# Reshaping a nanobody against a plant hydroxymethyltransferase

The target is 3-methyl-2-oxobutanoate hydroxymethyltransferase from green plants, possibly just one domain of it: MRRSLSLLARQVAWRRLLSNVPESTVYGGPRPQESSAARRVTVTTLRGKHRRGEPITVVTAYDYPSAVHVDSAGIDVCLVGDSAAMVVHGHDTTLPITLELMLEHCRAVARGARRPLLIGDLPFGCYESSAAQAVDSAVRVLKEGGMDAIKLEGGAPSRIAAAKAIVEAGIAVMGHVGLTPQAISVLGGFRPQGKTVDSAVKVVETALALQEAGCFSVVLECVPAPVAAAATSALKIPTIGIGAGPFCSGQVVR

The starting binder is a 123-residue nanobody: QVQLQESGGGLVQPGGSLRLSCAASGDLSGMNYVGWYRQAPGHQRELVAVKFLGGFTLYTESVKGRFTISRDNARKMVYLQMNSLKPEDTAVYYCNAAQLGLRLNGYRLDRYWGQGTQVTVSS

Computed backbone of the complex, before any changes:
């Protein structure tokens, strides 16, 4: 909240062009040269940063003003998370948010952020029934949502198959293991993973399987720091931590 | 395919040490991890120690600080150094190696197991 409004107030010397220019340019339309001076972040950019040992930064955004701030801050990745269900819309789980509502958030973010890689989360209900469903939903996130890639949650065999199918369709995929909020019905709550050595091995195995399916990165959420270190060491692709300690290749920054 | 053979088990007094060895018939450098499991009478097999590709290690809590897993890819060996042994460590110890294979409907972990070596800790 405290960072979003001051940038808008300072960006544009107001100029009223005769009828050709929409009023939206007054509110913080095209930013001055700052956003156009930076090269756009791609999956290839992230691979380069990872090879050089440079940390990857990720910030979530759900609306235009937040996306403008993420862009101005020089963040590598802007994630439109299904956490919008809870953080923006006030639900007590992520389950209720629809693909249509996610697409509205994605479109708003895409208008505000020009440099970072844009990732749209697949919400619960749009990729579980088949690999074909998953591909169709991912296509919509790119075509209708303006995203560069998608994120999907989980590492069950059906989720690995869905990730592979989406990658084979030409869409970049970020995996997500550890705390998996969409699995609340099966798990009986929000359940951190990896607290025993057996479950830690399973987290790492699942992350490896997502890498082999073609994911360009994997989120590790609420796993113990040693588990995150093990996964990061074992993978060739970058790991992005959420509550997973300092050893990941990147972090979701708040 | 890799075949694994354990050795180095035996009878030892509490507080003693043993070093388990695991000889592989083939190259271990491509394995996603190598590890040691154990199975005590009346219990399920449990993971004791694992070493991942990239070198990071994890241990079950009851052996942490007392056991050390290592491997020598050139000699095709996996080791478990067991110090400060307790009666609770009595079990058959199995060497394990695993390689991930991707399948159409997910993934398959190709696991290779030794036949086991008995460790007995008693006075």
């Amino acid at each position: 909240m405290r960072r979003s409004l001051s940038l808008l107030a300072r960006q544009v010397a107001w100029r009223r062009l005769l009828s050709n220019v929409p009023e939206s340019t007054v509110y913080g339309g095209p930013r001055p040269q700052e956003s156009s001076a930076a090269r756009r972040v791609t999956v290839t950019t992230l691979r380069g940063k990872h090879r050089r040992g440079e940390p990857i930064t990720v910030v979530t955004a759900y609306d235009y003003p937040s996306a403008v701030h993420v862009d101005s801050a020089g963040i590598d990745v802007c994630l439109v998370g299904d956490s919008a269900a809870m953080v923006v819309h006030g639900h007590d789980t992520t389950l209720p948010i629809t693909l249509e509502l996610m697409l509205e958030h994605c479109r708003a973010v895409a208008r505000g952020a020009r440099r970072p890689l844009l990732i749209g989360d697949l919400p619960f209900g749009c990729y579980e029934s088949s690999a074909a469903q998953a591909v169709d939903s991912a296509v919509r996130v790119l075509k209708e949502g303006g995203m560069d890639a998608i994120k999907l949650e989980g590492g069950a065999p059906s989720r690995i198959a869905a990730a592979k199918a989406i990658v084979e369709a030409g869409i970049a995929v970020m995996g997500h293991v550890g705390l998996t909020p969409q699995a609340i019905s099966v798990l009986g709550g929000f359940r951190p993973q990896g607290k025993t050595v057996d479950s830690a091995v399973k987290v790492v195995e699942t992350a490896l399987a997502l890498q082999e399916a073609g994911c360009f990165s994997v989120v590790l959420e609420c796993v113990p720091a040693p588990v995150a270190a093990a996964a990061t060491s074992a993978l060739k692709i970058p790991t992005i931590g959420i509550g997973a300690g300092p050893f990941c290749s990147g972090q979701v920054v708040r | 395919q890799v075949q694994l053979q354990e050795s180095g088990g035996g009878l030892v007094q509490p507080g003693g040490s043993l070093r388990l060895s695991c000889a592989a018939s083939g190259d271990l450098s491509g394995m996603n991890y190598v590890g040691w499991y154990r199975q005590a009478p009346g219990h399920q097999r449990e993971l004791v120690a694992v070493k991942f590709l990239g070198g990071f290690t994890l241990y079950t809590e009851s052996v942490k600080g007392r056991f050390t897993i290592s491997r020598d890819n050139a000699r095709k060996m996996v080791y478990l150094q067991m110090n400060s042994l307790k009666p609770e460590d009595t079990a058959v110890y199995y060497c394990n190696a695993a390689q991930l294979g991707l399948r159409l409907n997910g993934y398959r972990l190709d696991r290779y197991w030794g036949q086991g070596t008995q460790v007995t800790v008693s006075s």

The site is a largely helical surface spanning target residues P157 to K164, V197 to A213 and P226 to A234, where nonpolar side chains mix with charged ones such as E205 and E212. Numbering is sequential along each chain and follows no antibody scheme.

All structures and binding effects here are computed, not measured. Each round makes substitutions in the incumbent, the best design so far, and is judged against it.

## Round 1: L to R at position 100

In CDR3, the binder's L100 rests against target L208, A209 and E212. What happens with arginine there?

The variant scores below the incumbent and has no reliably predicted placement. Although E212 offers an opposite charge, the nonpolar L208 and A209 probably suit leucine better.

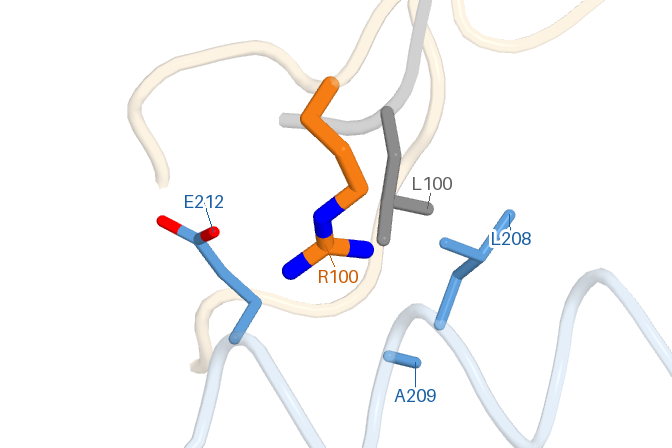
L to R at position 100 near L208, A209 and E212, with the old side chain gray, the new one orange and target residues blue. Here and below, any dashes link polar atoms that lie close in one sampled model; the text goes by what most predictions agree on, which may be fewer bonds.

## Round 2: G to L at position 54

G54, in CDR2, hydrogen-bonds through its backbone to target S233. How does leucine fare?

It is predicted to weaken binding. The binding geometry becomes uncertain, so crowding by the branched side chain is only a possible explanation.

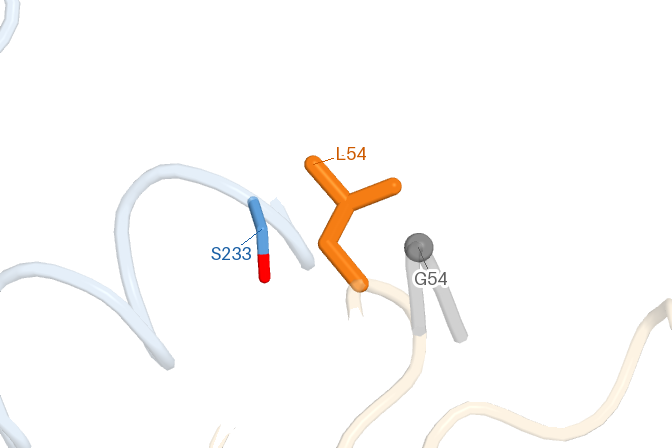
G to L at position 54, beside target S233.

## Round 3: G to L at position 55

The neighboring G55 only grazes target S233. What does leucine do here?

This design scores far below the incumbent, with no dependable model of the complex. Glycine allows backbone angles that other residues resist, and the loop may need that freedom.

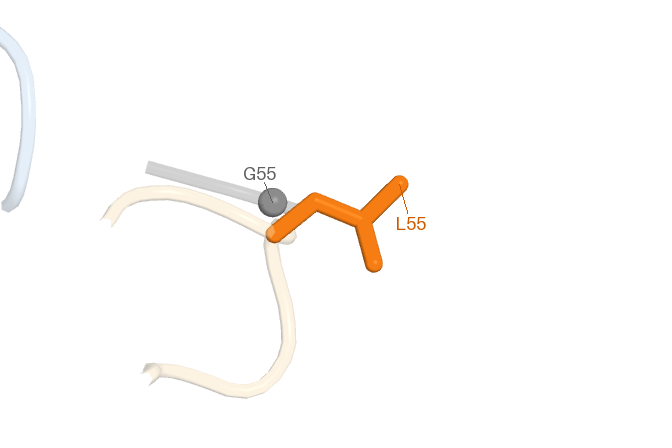
G to L at position 55, with no target residue near enough to draw.

## Round 4: L to T at position 58, L to M at 100, L to V at 109

Binder L58 touches target P226, L100 meets L208, A209 and E212, and L109 lies against E205. What follows from replacing all three leucines?

Predicted binding weakens, and the binder's placement is unresolved. Threonine and valine shorten the reach of their positions, but no single substitution can be blamed.

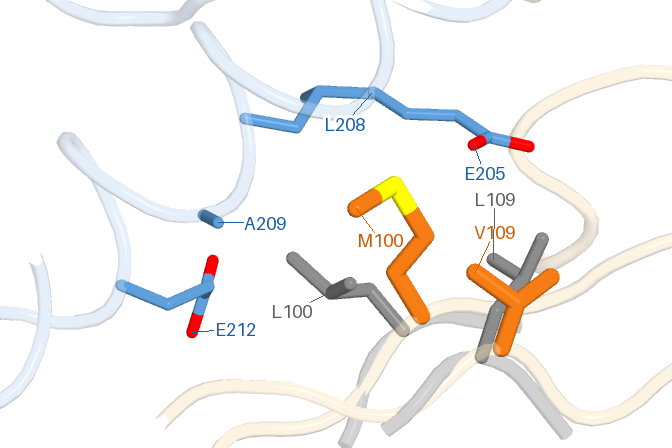
L to M at position 100 and L to V at 109, near target E205, L208, A209 and E212.

## Round 5: F to W at position 56

F56 in CDR2 covers target P226, A229 and A230. Does a larger ring make a difference?

The variant scores about level with the incumbent, which stays. Tryptophan trades P226 for S233, while G54 loses its hydrogen bond and L100 leaves E212. The extra bulk appears to rearrange contacts without net benefit.

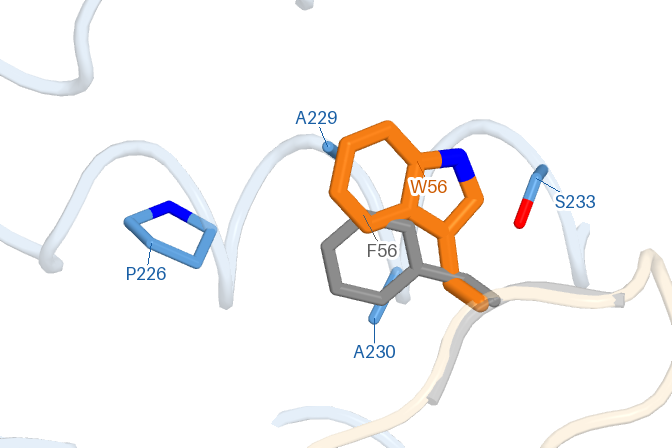
F to W at position 56, with target P226, A229, A230 and S233.

## Round 6: L to M at position 109

L109 in CDR3 leans on target E205. How does methionine compare?

It is predicted to strengthen binding greatly and is carried forward. M109 still touches E205, while binder Y107 gives up A209 and gains K164 and E212. A flexible, unbranched chain may fit better along the glutamate's carbon stem and let the loop settle.

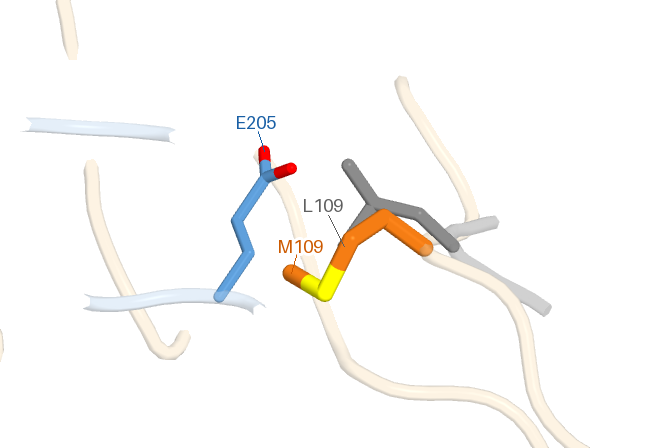
L to M at position 109, against target E205.

## Round 7: G to R at position 55, F to Y at 56, Y to F at 107

G55 skims target S233, and F56 covers P226, A229 and A230. Y107 contacts I160, K164, E212 and A213 and hydrogen-bonds to the E212 backbone. What is the combined effect?

The design falls far below the incumbent. R55 finds no lasting partner, Y56 and L58 both lose P226, and G54 loses its hydrogen bond. F107 exchanges K164 for A209 and cannot bond to the E212 backbone. Losing G55 is a plausible cause, given round 3, but is not isolated here.

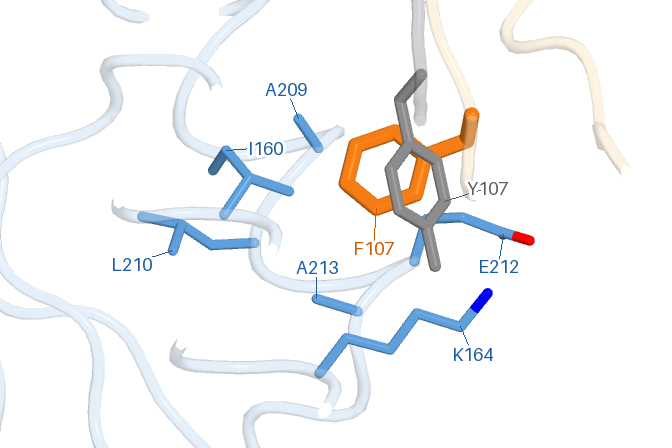
Y to F at position 107, among target I160, K164, A209, L210, E212 and A213.

## Round 8: L to I at position 58

L58 in CDR2 touches target P226. What comes of moving its branch nearer the backbone?

The prediction is weaker binding. I58 turns to V197, while binder L47 loses D198 and V201, and V50 also loses V201. In this setting, isoleucine seems to disturb its neighbors' packing.

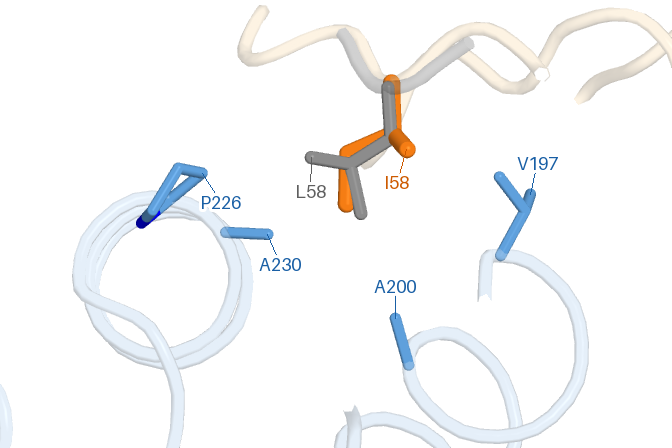
L to I at position 58, with target V197, A200, P226 and A230.

## Round 9: Y to F at position 107

Y107 sits among target I160, K164, E212 and A213, hydrogen-bonding to the E212 backbone. What if only its hydroxyl is removed?

Predicted binding is essentially unchanged, and tyrosine stays. F107 keeps I160, E212 and A213 but loses K164 and the hydrogen bond, while L47 slips off V201. The hydroxyl looks dispensable, which points to the CDR2 substitutions in round 7.

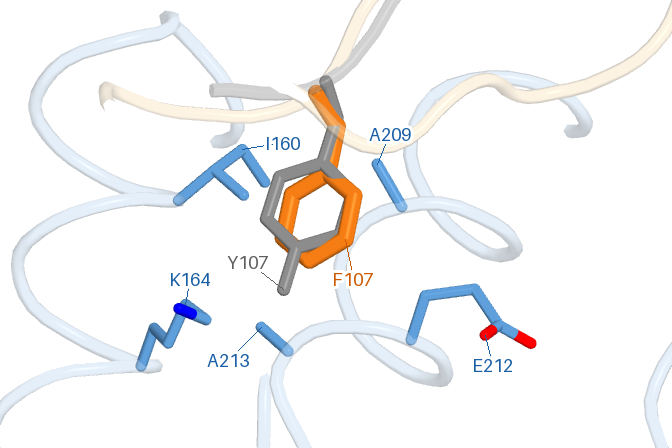
Y to F at position 107, near target I160, K164, A209, E212 and A213.

## Round 10: L to T at position 53, F to G at 56, L to I at 58

The backbone of L53 hydrogen-bonds to target S233, F56 covers P226, A229 and A230, and L58 touches P226. How does this remodeled CDR2 fare?

It scores above the incumbent and replaces it. T53 lightly brushes S233 and A234, G56 brushes A230 and S233, and I58 now lies against A200 and A230. Y107 regains A209, though L47 loses D198 and V201 and G54 loses its hydrogen bond. Removing the ring may let isoleucine fit as it could not in round 8, but the credit belongs to the set.

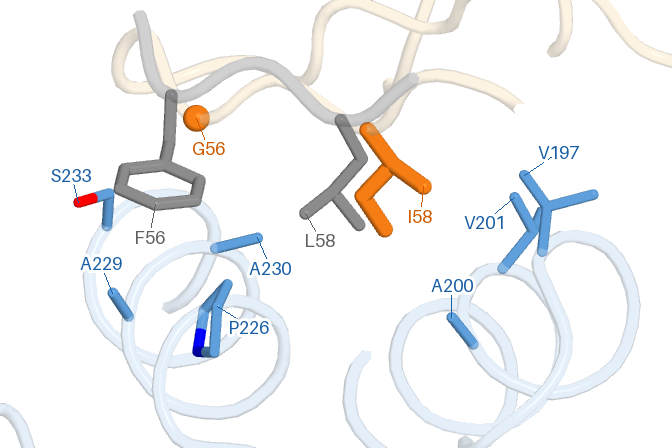
L to I at position 58 and F to G at 56, near target A200, P226, A230 and S233.

## Round 11: L to F at position 102

In this incumbent, L102 of CDR3 contacts target E212. What does an aromatic ring do?

The variant scores below the incumbent. F102 leaves E212 for K164, apparently a poor exchange in this background.

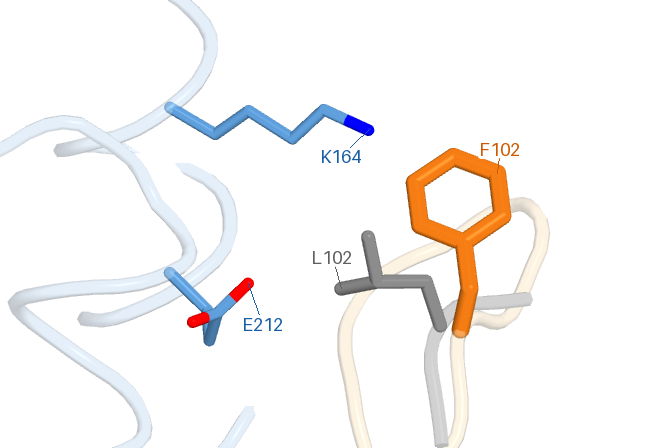
L to F at position 102, with target K164 and E212.

## Round 12: G to A at position 54

G54 now makes only glancing contact with target S233. What does a methyl group change?

Alanine is predicted to strengthen binding and is kept. It nestles against A234, and the G55 backbone gains a hydrogen bond to the A234 backbone. Binder F52 shifts from V201 and A230 toward L208, which N32 releases. A methyl may fit where leucine was too large, although the loop has also changed since round 2.

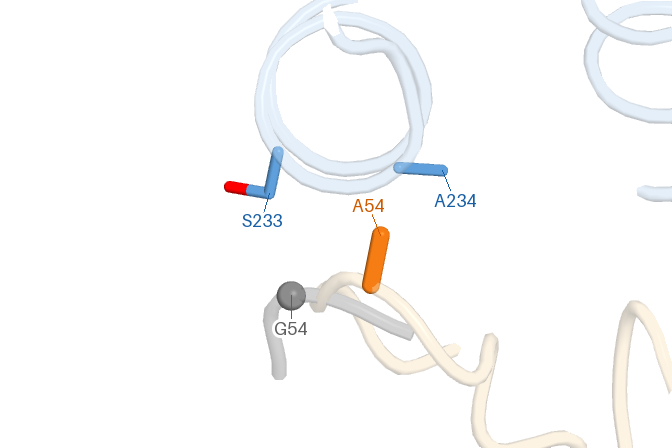
G to A at position 54, beside target S233 and A234.

## Round 13: Y to S at position 33, L to F at 102, G to R at 106

Y33 in CDR1 contacts target V201 and E205, hydrogen-bonding to the latter. L102 touches K164, E212 and A213, and G106 skims P157, I160 and A161. What do these substitutions do together?

The design scores above the incumbent and takes over. S33 has no persistent target contact, F102 keeps only K164, and R106 just grazes P157. Y107 gains K164, E212 and A213 while losing A209 and a hydrogen bond to K202. That repositioning may help, but the new side chains' own contacts do not explain the gain.

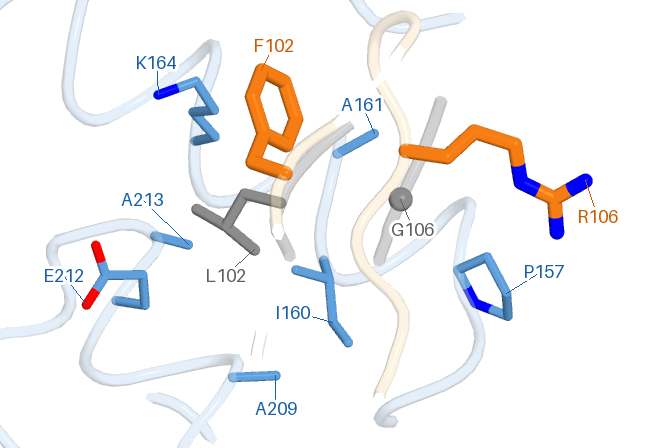
L to F at position 102 and G to R at 106, near target P157, I160, K164 and E212.

## Round 14: Y to F at position 107

Y107 now lies against target I160, K164, E212 and A213. Does its hydroxyl matter in this setting?

The two designs score about the same, so tyrosine remains. Phenylalanine keeps the same partners, again suggesting that the ring does the work.

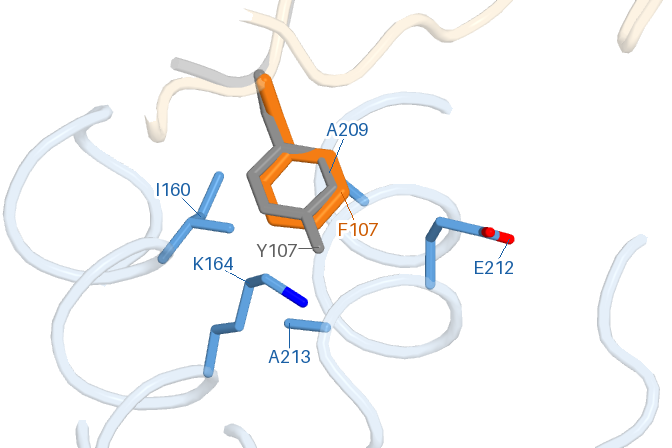
Y to F at position 107, among target I160, K164, A209, E212 and A213.

## Round 15: G to D at position 55

G55 shares a backbone-to-backbone hydrogen bond with target A234. How does aspartate fare?

It is predicted to weaken binding sharply. D55 retains the bond and also touches S233, so contacts do not explain the drop. Backbone strain would fit the poor results with leucine and the arginine-containing variant too.

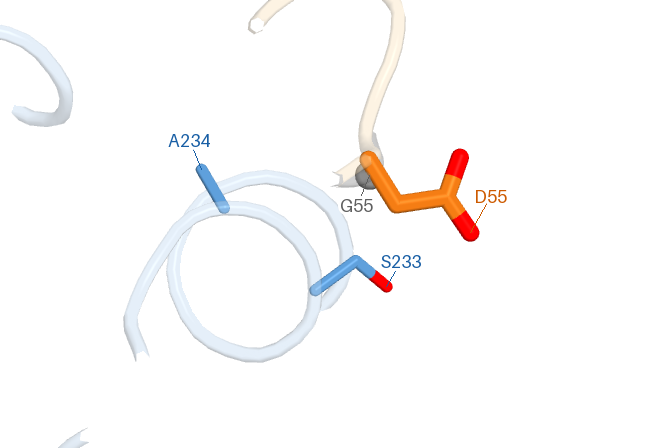
G to D at position 55, beside target S233 and A234.

## The resulting design

The round 13 design is the overall best, scoring far above the start with a confidently predicted interface. It carries S33, T53, A54, G56, I58, F102, R106 and M109.

Its sequence is: QVQLQESGGGLVQPGGSLRLSCAASGDLSGMNSVGWYRQAPGHQRELVAVKFTAGGTIYTESVKGRFTISRDNARKMVYLQMNSLKPEDTAVYYCNAAQLGFRLNRYRMDRYWGQGTQVTVSS

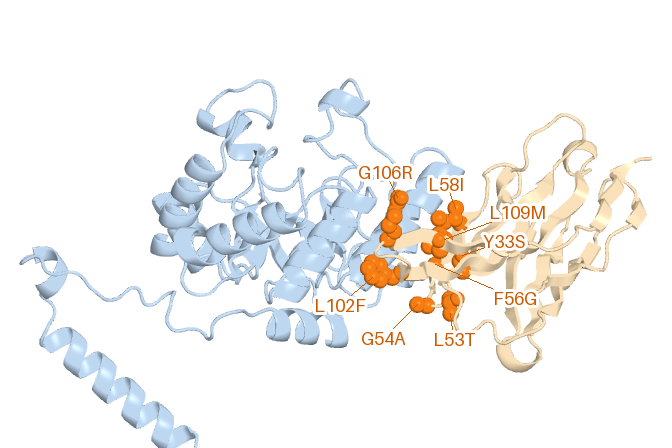
The whole final complex, with the target pale blue, the binder pale orange and side chains that differ from the start as orange spheres.

## What this target wants

The predictions favor a mostly nonpolar binding face. Binder L47 and T60 meet target V197, V50 meets V201, F52 covers V204, L208 and A234, and I58 contacts A200, V201 and A230. Against target A234, they favor a small alanine at 54 and glycine at 55.

In CDR3, they favor leucine at 100 against target A209 and E212, and either tyrosine or phenylalanine at 107 against I160, K164, E212 and A213. Target E205 is best served by methionine at 109, the largest predicted gain, alongside a salt bridge from R111, which is never varied.

The predictions argue against replacing G55, or placing leucine at 54 or arginine at 100. I58 and F102 each score lower alone yet belong to improved combinations, so they are favored only with their accompanying substitutions.